Client: How does a nanobody grip a mostly helical patch where small and greasy side chains sit among charged ones? The target is an acyl-CoA thioesterase from Roseitalea porphyridii: MPDAAPSPRSADFPHHVVERLRFGDTDQQGHINNAVFATLFESGRVAFLYDVDKGLPPAGSQFVIAQLTIRFLGEMRFPGEVIVASGVSRIGNSSVTLSQALFVGDACTATADSVIVLTDLESRRSTPLTASVRAHFEVLAIEA

My starting nanobody is: EVQLVESGGGLVQAGGSLRLSCVASGIISNMDGAAWYRQPPGNERDWVATITRRGTYYADSVKGRFTVSRDNAKNTLYLQMNSLEPEDTATYYCWDYLDKIWGQGTLVTVSS

The predicted pose of the binder on its target:
């Protein structure tokens, strides 16, 4: 069997957003509902996919999520804060793969991998990443 | 606290050159990424160039004419602009990804 992969650390990611856990996000047992994990990951992605001052997304296009895979590693409870750590793991022709993790303190409570596709607003088809978008994602690349 | 100050703008004839500087005050010596943007009069801010640890990236309109570089010891980002055209007229801003701040801008005017 392969050795356990190293647990991700917050410092492995170039981008962080702090989110406050809400009472309304809890289930009957007081744990943050699993569906909310996706919303938390989304807030981390929005922070660098949508920036009007940098022309993100490029005019006439938008970023569309094509795949999201979440691994649930630990429970989260209200109250508290969670760090949404994000970085770019792969840059394709029309897509980018993001790697993300949630941290409560030092504990990684979830990880996610997502595929984001640049899509033309009128045709609704994928379109190649622009040079500016590629440069933006290069800054946010996860370093080994 | 931390500020970016652009300089080196001015009036230049088409075909000429300018070198812009962006000096960071404070501790920004290890920038993971920095960029130049420009805002032509009456228009939105456009991306010009980005420098990262792994390379430099340019908008198609400036590729081959502009070169972005940095001197981490001086906390300074540079934009060397050659073969300037009237369409390059804009206020040029630097952007620091680490601290998520913009400079105040420096005006470049290219006359025909």
């Amino acid at each position: 069997m392969p050795d356990a992969a190293p647990s991700p650390r917050s410092a492995d990611f170039p981008h962080h957003v702090v989110e406050r856990l809400r009472f309304g996000d809890t289930d009957q047992q007081g744990h943050i509902n699993n569906a909310v994990f996706a919303t938390l990951f989304e807030s981390g992605r929005v922070a660098f996919l949508y920036d009007v001052d940098k022309g993100l997304p490029p005019a006439g296009s938008q970023f569309v999520i094509a795949q999201l895979t979440i691994r649930f590693l630990g429970e989260m409870r209200f109250p508290g804060e969670v760090i949404v750590a994000s970085g770019v793991s792969r840059i394709g022709n029309s897509s980018v793969t993001l790697s993300q993790a949630l941290f409560v303190g030092d504990a990684c409570t979830a990880t996610a991998d997502s595929v984001i596709v640049l899509t033309d607003l009128e045709s609704r088809r994928s379109t190649p990443l622009t040079a500016s978008v590629r440069a933006h994602f290069e800054v946010l690349a996860i370093e080994a | 606290e931390v500020q970016l100050v652009e300089s080196g703008g001015g009036l230049v004839q088409a075909g000429g050159s300018l070198r812009l500087s962006c000096v960071a005050s404070g501790i920004i010596s290890n920038m993971d990424g920095a960029a130049w943007y420009r805002q032509p009069p009456g228009n939105e801010r456009d991306w010009v160039a980005t420098i990262t640890r792994r390379g430099t990236y340019y908008a198609d309109s400036v590729k081959g004419r502009f070169t972005v570089s940095r001197d981490n010891a001086k906390n300074t980002l540079y934009l060397q602009m050659n073969s300037l055209e009237p369409e390059d007229t804009a206020t040029y801003y630097c952007w620091d990804y680490l601290d998520k701040i913009w400079g105040q801008g420096t005006l470049v005017t290219v006359s025909s």

Consultant: It has to cover the nonpolar surface without stranding charges away from water. All structures and outcomes here are computed, not measured. Numbering is sequential along each chain, and each mutant is compared with the template, the best design so far.

Client: The binder's T50, in CDR2, rests on the target's A135. Should T50K bind worse than the template?

Consultant: Yes, far worse, by prediction. No reliable complex emerges, probably because a long, charged lysine fits badly against that small nonpolar residue.

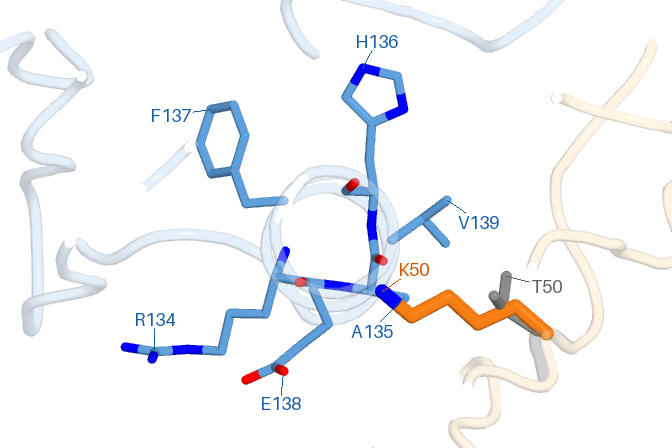
T50K overlaid on the template's pose near target A135 and E138, with the old side chain gray, the new one orange and target residues blue. The close-ups each come from a single predicted structure, whose polar contacts are dashed; some don't hold up in repeat predictions, and the text doesn't count them.

Client: In CDR3, Y97 hydrogen-bonds to the target's H136 and touches V139. Would T50S+Y97F be worth keeping?

Consultant: No, predicted binding declines sharply, and the docking becomes uncertain. Position 50 loses a methyl and 97 a hydroxyl; either could be responsible.

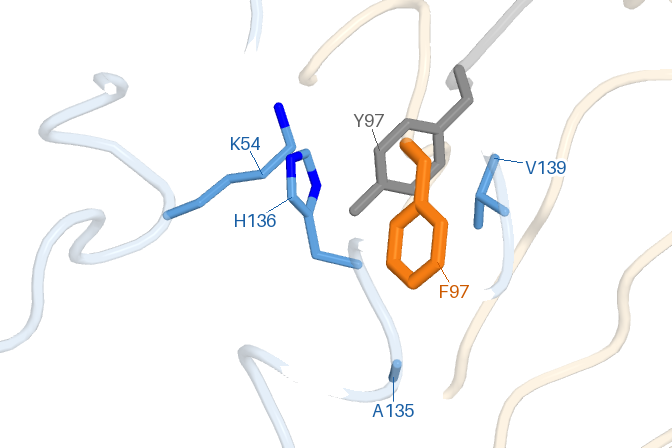
Y97F beside target H136 and V139.

Client: With Y97R, replacing that same tyrosine, is binding tightened or loosened?

Consultant: Tightened, in the model, so this becomes the template. Arginine gives up the H136 bond but lies against the target's P14, V139 and L140 and hydrogen-bonds to the V139 backbone. Its long stem and polar tip seem to suit that mixed surface.

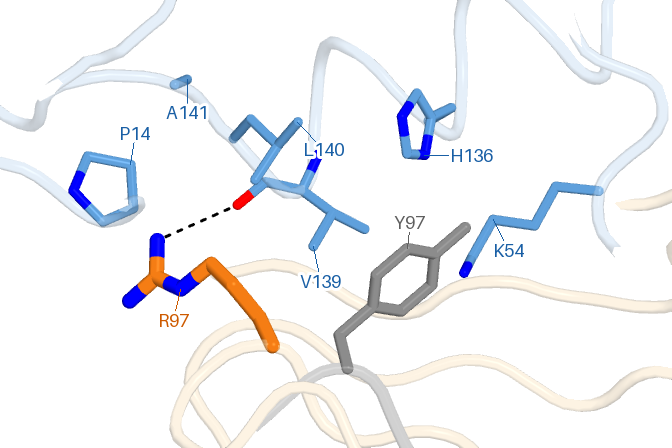
Y97R among target P14, H136, V139 and L140.

Client: CDR2's G55 has no steady target contact. Does G55R retain, exceed or fall short of the template's binding?

Consultant: It is predicted to exceed it, and is carried forward. Arginine only grazes the target's E138, but the binder's Y57 gains a hydrogen bond there, and its W95 reaches target H136 and L140, while its T52 leaves V139. Charge attraction and a slight resettling may both help.

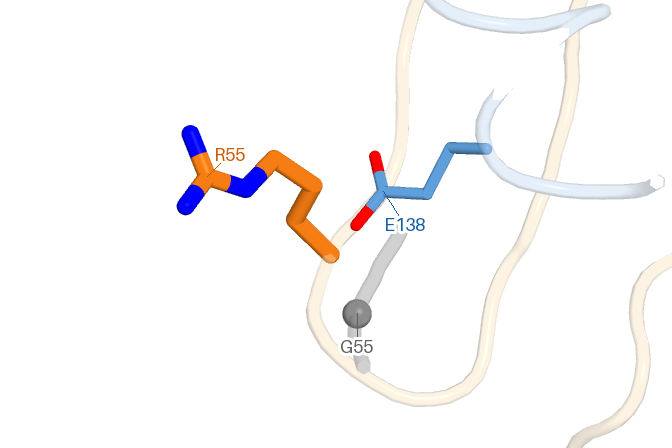
G55R near target E138.

Client: CDR1's D32 has no lasting contact, while CDR3's W95 touches the target's K54, H136, V139 and L140. Would D32M+W95F be preferred?

Consultant: No, the template is predicted to bind far better. The mutant finds no dependable pose, and the two mutations cannot be judged separately.

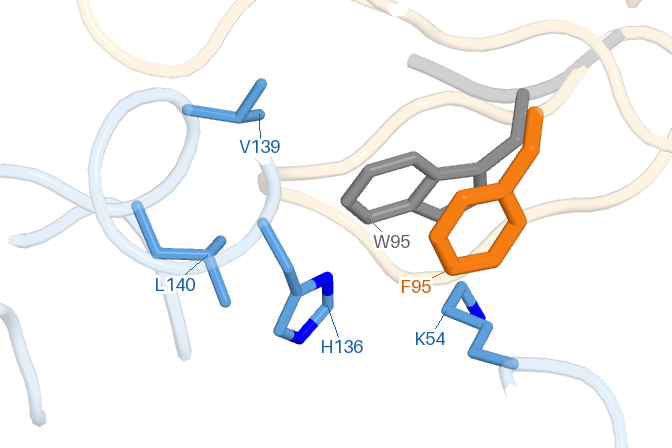
W95F overlaid on the template's pose near target K54, H136, V139 and L140.

Client: I'm planning Y57V. That CDR2 tyrosine covers the target's A135 and E138 and hydrogen-bonds to the latter. What happens?

Consultant: Predicted binding drops steeply, with no convincing complex. This template may depend on the ring's reach and hydroxyl, which valine lacks.

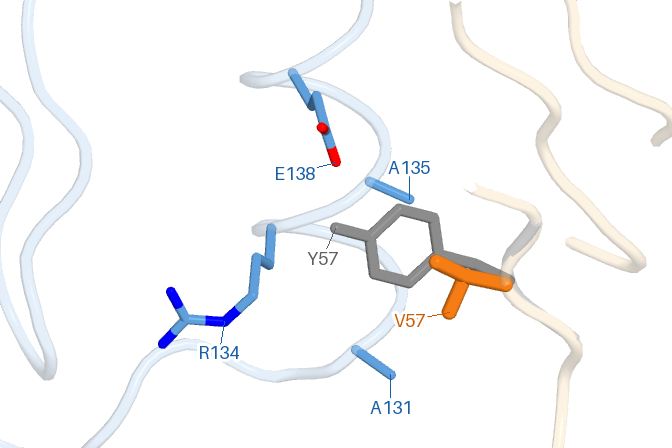
Y57V overlaid on the template's pose near target A135 and E138.

Client: The binder's R53 brushes target E143, Y57 sits as before, and R97 touches target P14 and V139, bonding to the V139 and A141 backbones. Should R53K+Y57V+R97Y bind worse?

Consultant: No, it should bind better, and becomes the template. K53 still brushes E143, V57 keeps only A135, and Y97 bonds to H136 while lying against it, V139 and L140. The binder's T52 regains V139, and its W95 retains only target K54. Two substitutions that looked unfavorable earlier work in this combination, so context evidently matters, though the contacts don't say why.

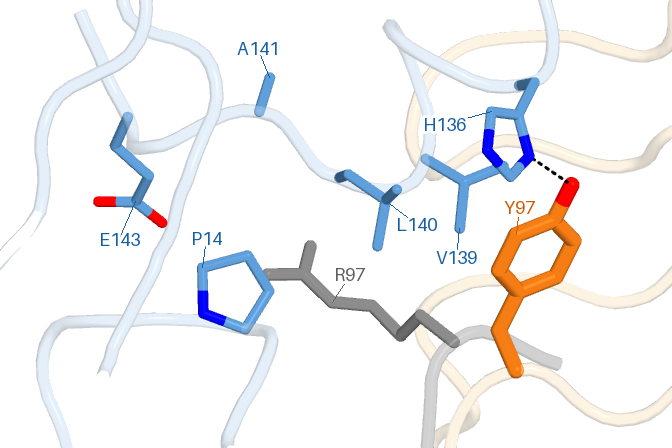
R97Y among target P14, H136, V139 and L140.

Client: CDR2's T52 now rests on the target's E138 and V139. Is T52S worth adopting?

Consultant: No, computed binding declines greatly. Serine keeps V139 but loses E138, although the binder's W47 picks up target A135. Threonine's methyl probably fills a useful space.

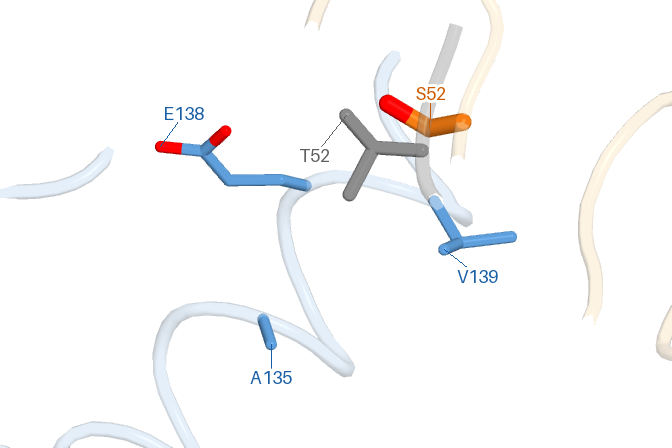
T52S beside target A135, E138 and V139.

Client: Its neighbor I51 hardly meets the target's V139. Does I51Q tighten or loosen binding?

Consultant: Seemingly neither, by prediction, so the template stays. Glutamine is just as marginal, suggesting this side chain contributes little to the interface.

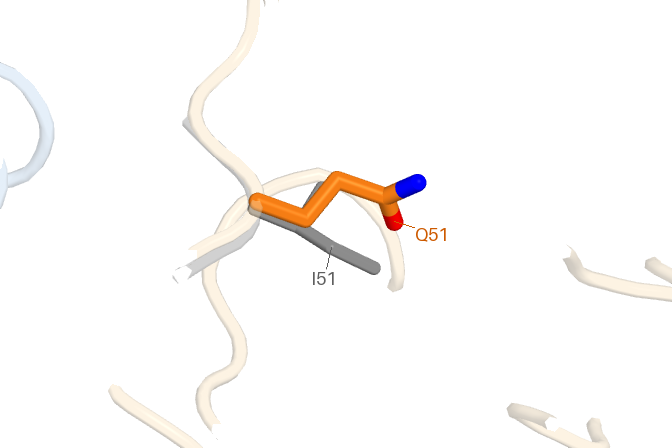
I51Q, with no target residue close enough to be drawn.

Client: Back to T52, against target E138 and V139. Does T52I match, exceed or fall short of the template?

Consultant: It falls far short in the prediction, with no settled pose. Isoleucine is larger and lacks the hydroxyl. Since serine also fared poorly, the position seems to need threonine's particular size and chemistry.

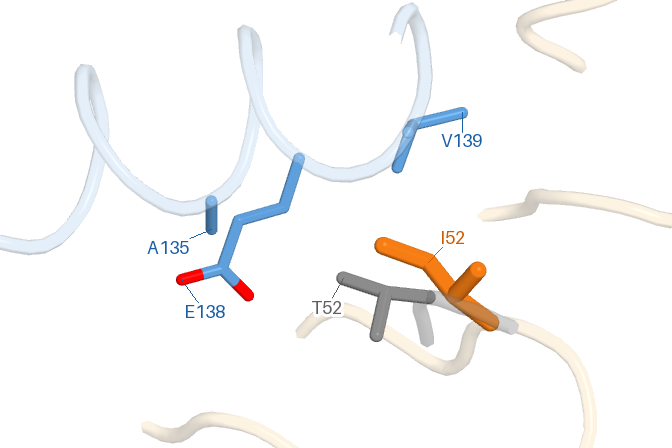
T52I overlaid on the template's pose near target A135, E138 and V139.

Client: Y97 bonds to the target's H136 and covers V139 and L140. Would Y97S be preferred?

Consultant: No, the template is expected to bind much better, and the mutant's placement is unreliable. Serine is probably too short to span a surface that tyrosine and arginine can both reach.

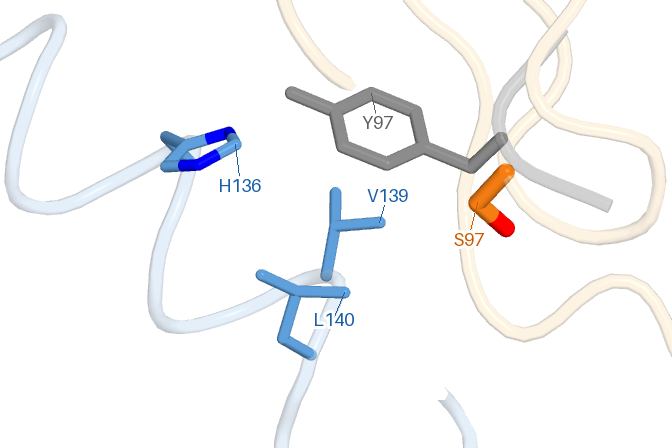
Y97S near target H136, V139 and L140.

Client: R55 now forms a salt bridge with the target's E138, and V57 touches A135. What happens with R55N+V57N?

Consultant: Predicted binding decreases heavily, leaving no credible complex. The pair removes a positive charge and makes a nonpolar contact polar; either might hurt.

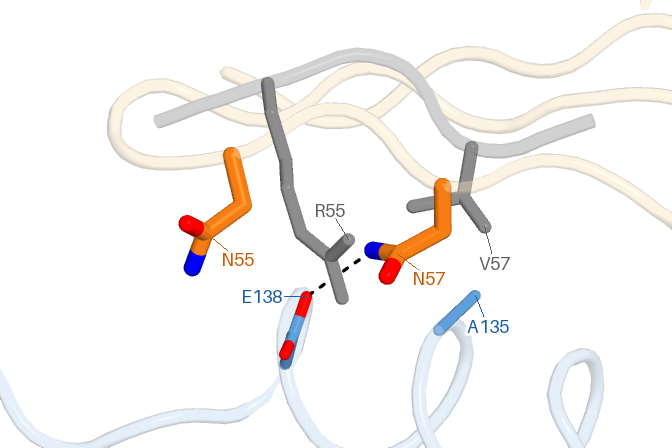
R55N+V57N near target A135 and E138.

Client: D32 still has no steady partner, and W95 leans on the target's K54. Should D32N+W95D bind worse?

Consultant: No, it should bind better, and both mutations are carried forward. D95 forms a salt bridge with K54, and N32 skims target P14 and V139. The binder's W102 gains a hydrogen bond to target D53, while its K100 loses one to the target's H16 backbone. Pairing the lysine's charge is a plausible reason, but neither mutation appears alone.

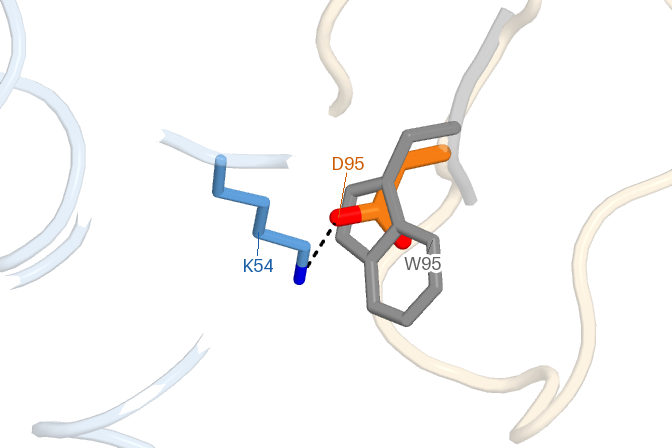
W95D beside target K54.

Client: CDR1's G33 just grazes the target's V139. Would G33D be worth keeping?

Consultant: No, modelled binding declines markedly. Aspartate presses on V139, and three binder-to-target contacts disappear: T52 with E138, V57 with A135, and Y97's hydrogen bond to H136. A charged group against valine likely pushes the surfaces out of register.

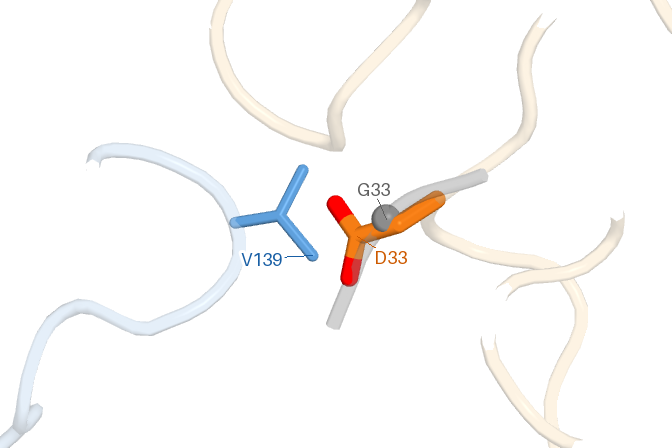
G33D beside target V139.

Client: V57 touches target A135, and Y97 holds H136, V139 and L140. Does V57L+Y97W tighten or loosen binding?

Consultant: It loosens it considerably, in the model. L57 adds E138, but W97 loses L140 and the H136 hydrogen bond, and the binder's K53 loses a salt bridge to target E143. New contacts from binder W47 to target A135, and binder K100 to the target's A47 backbone, apparently don't compensate. Either larger side chain could have shifted the fit.

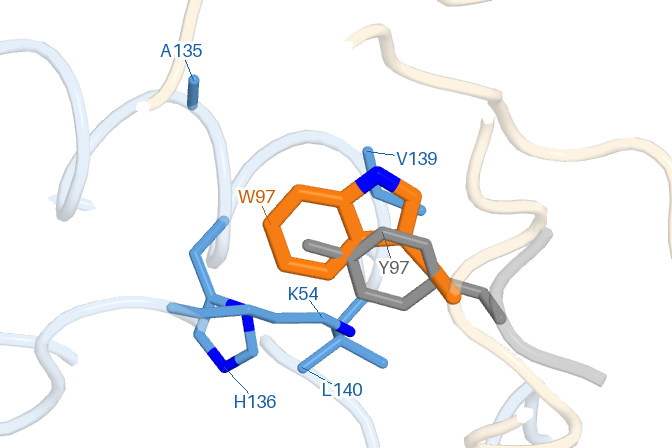
Y97W near target H136, V139 and L140.

Client: Which design comes out best overall?

Consultant: The one carrying D32N+R53K+G55R+Y57V+W95D, predicted to bind far better than the start, with a confidently modelled interface: EVQLVESGGGLVQAGGSLRLSCVASGIISNMNGAAWYRQPPGNERDWVATITKRRTVYADSVKGRFTVSRDNAKNTLYLQMNSLEPEDTATYYCDDYLDKIWGQGTLVTVSS

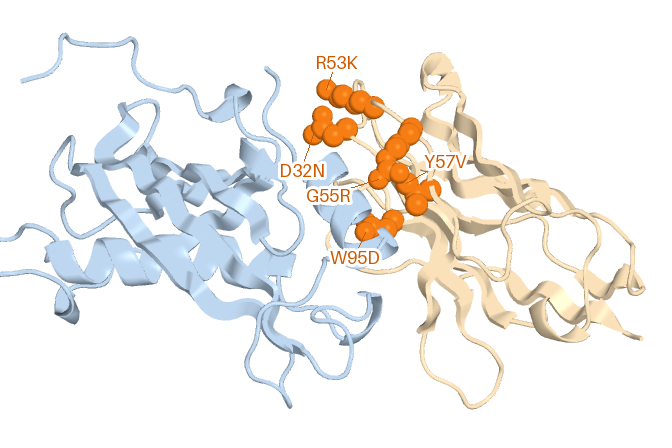
The whole final complex, with the target pale blue, the binder pale orange and side chains that differ from the start as orange spheres.

Client: So what does this target want from a binder?

Consultant: The predictions favor a snug center flanked by matching charges. In the center, threonines at binder positions 50 and 52 meet target A135, E138 and V139, while Y97 bonds to H136 and covers V139 and L140. Arginine served at 97 in an earlier setting, and valine at 57 covers A135 but succeeded only alongside other mutations.

Around that, they favor positive side chains at binder 53 and 55 for target E143 and E138, and aspartate at 95, introduced with N32, for target K54. The framework contributes too: Y37 meets target K54, R45 meets D53, W102 meets both, and W47 rests on A131 and S132.

They disfavor lysine at 50, aspartate at 33, serine or isoleucine at 52, and a side chain as short as serine at 97.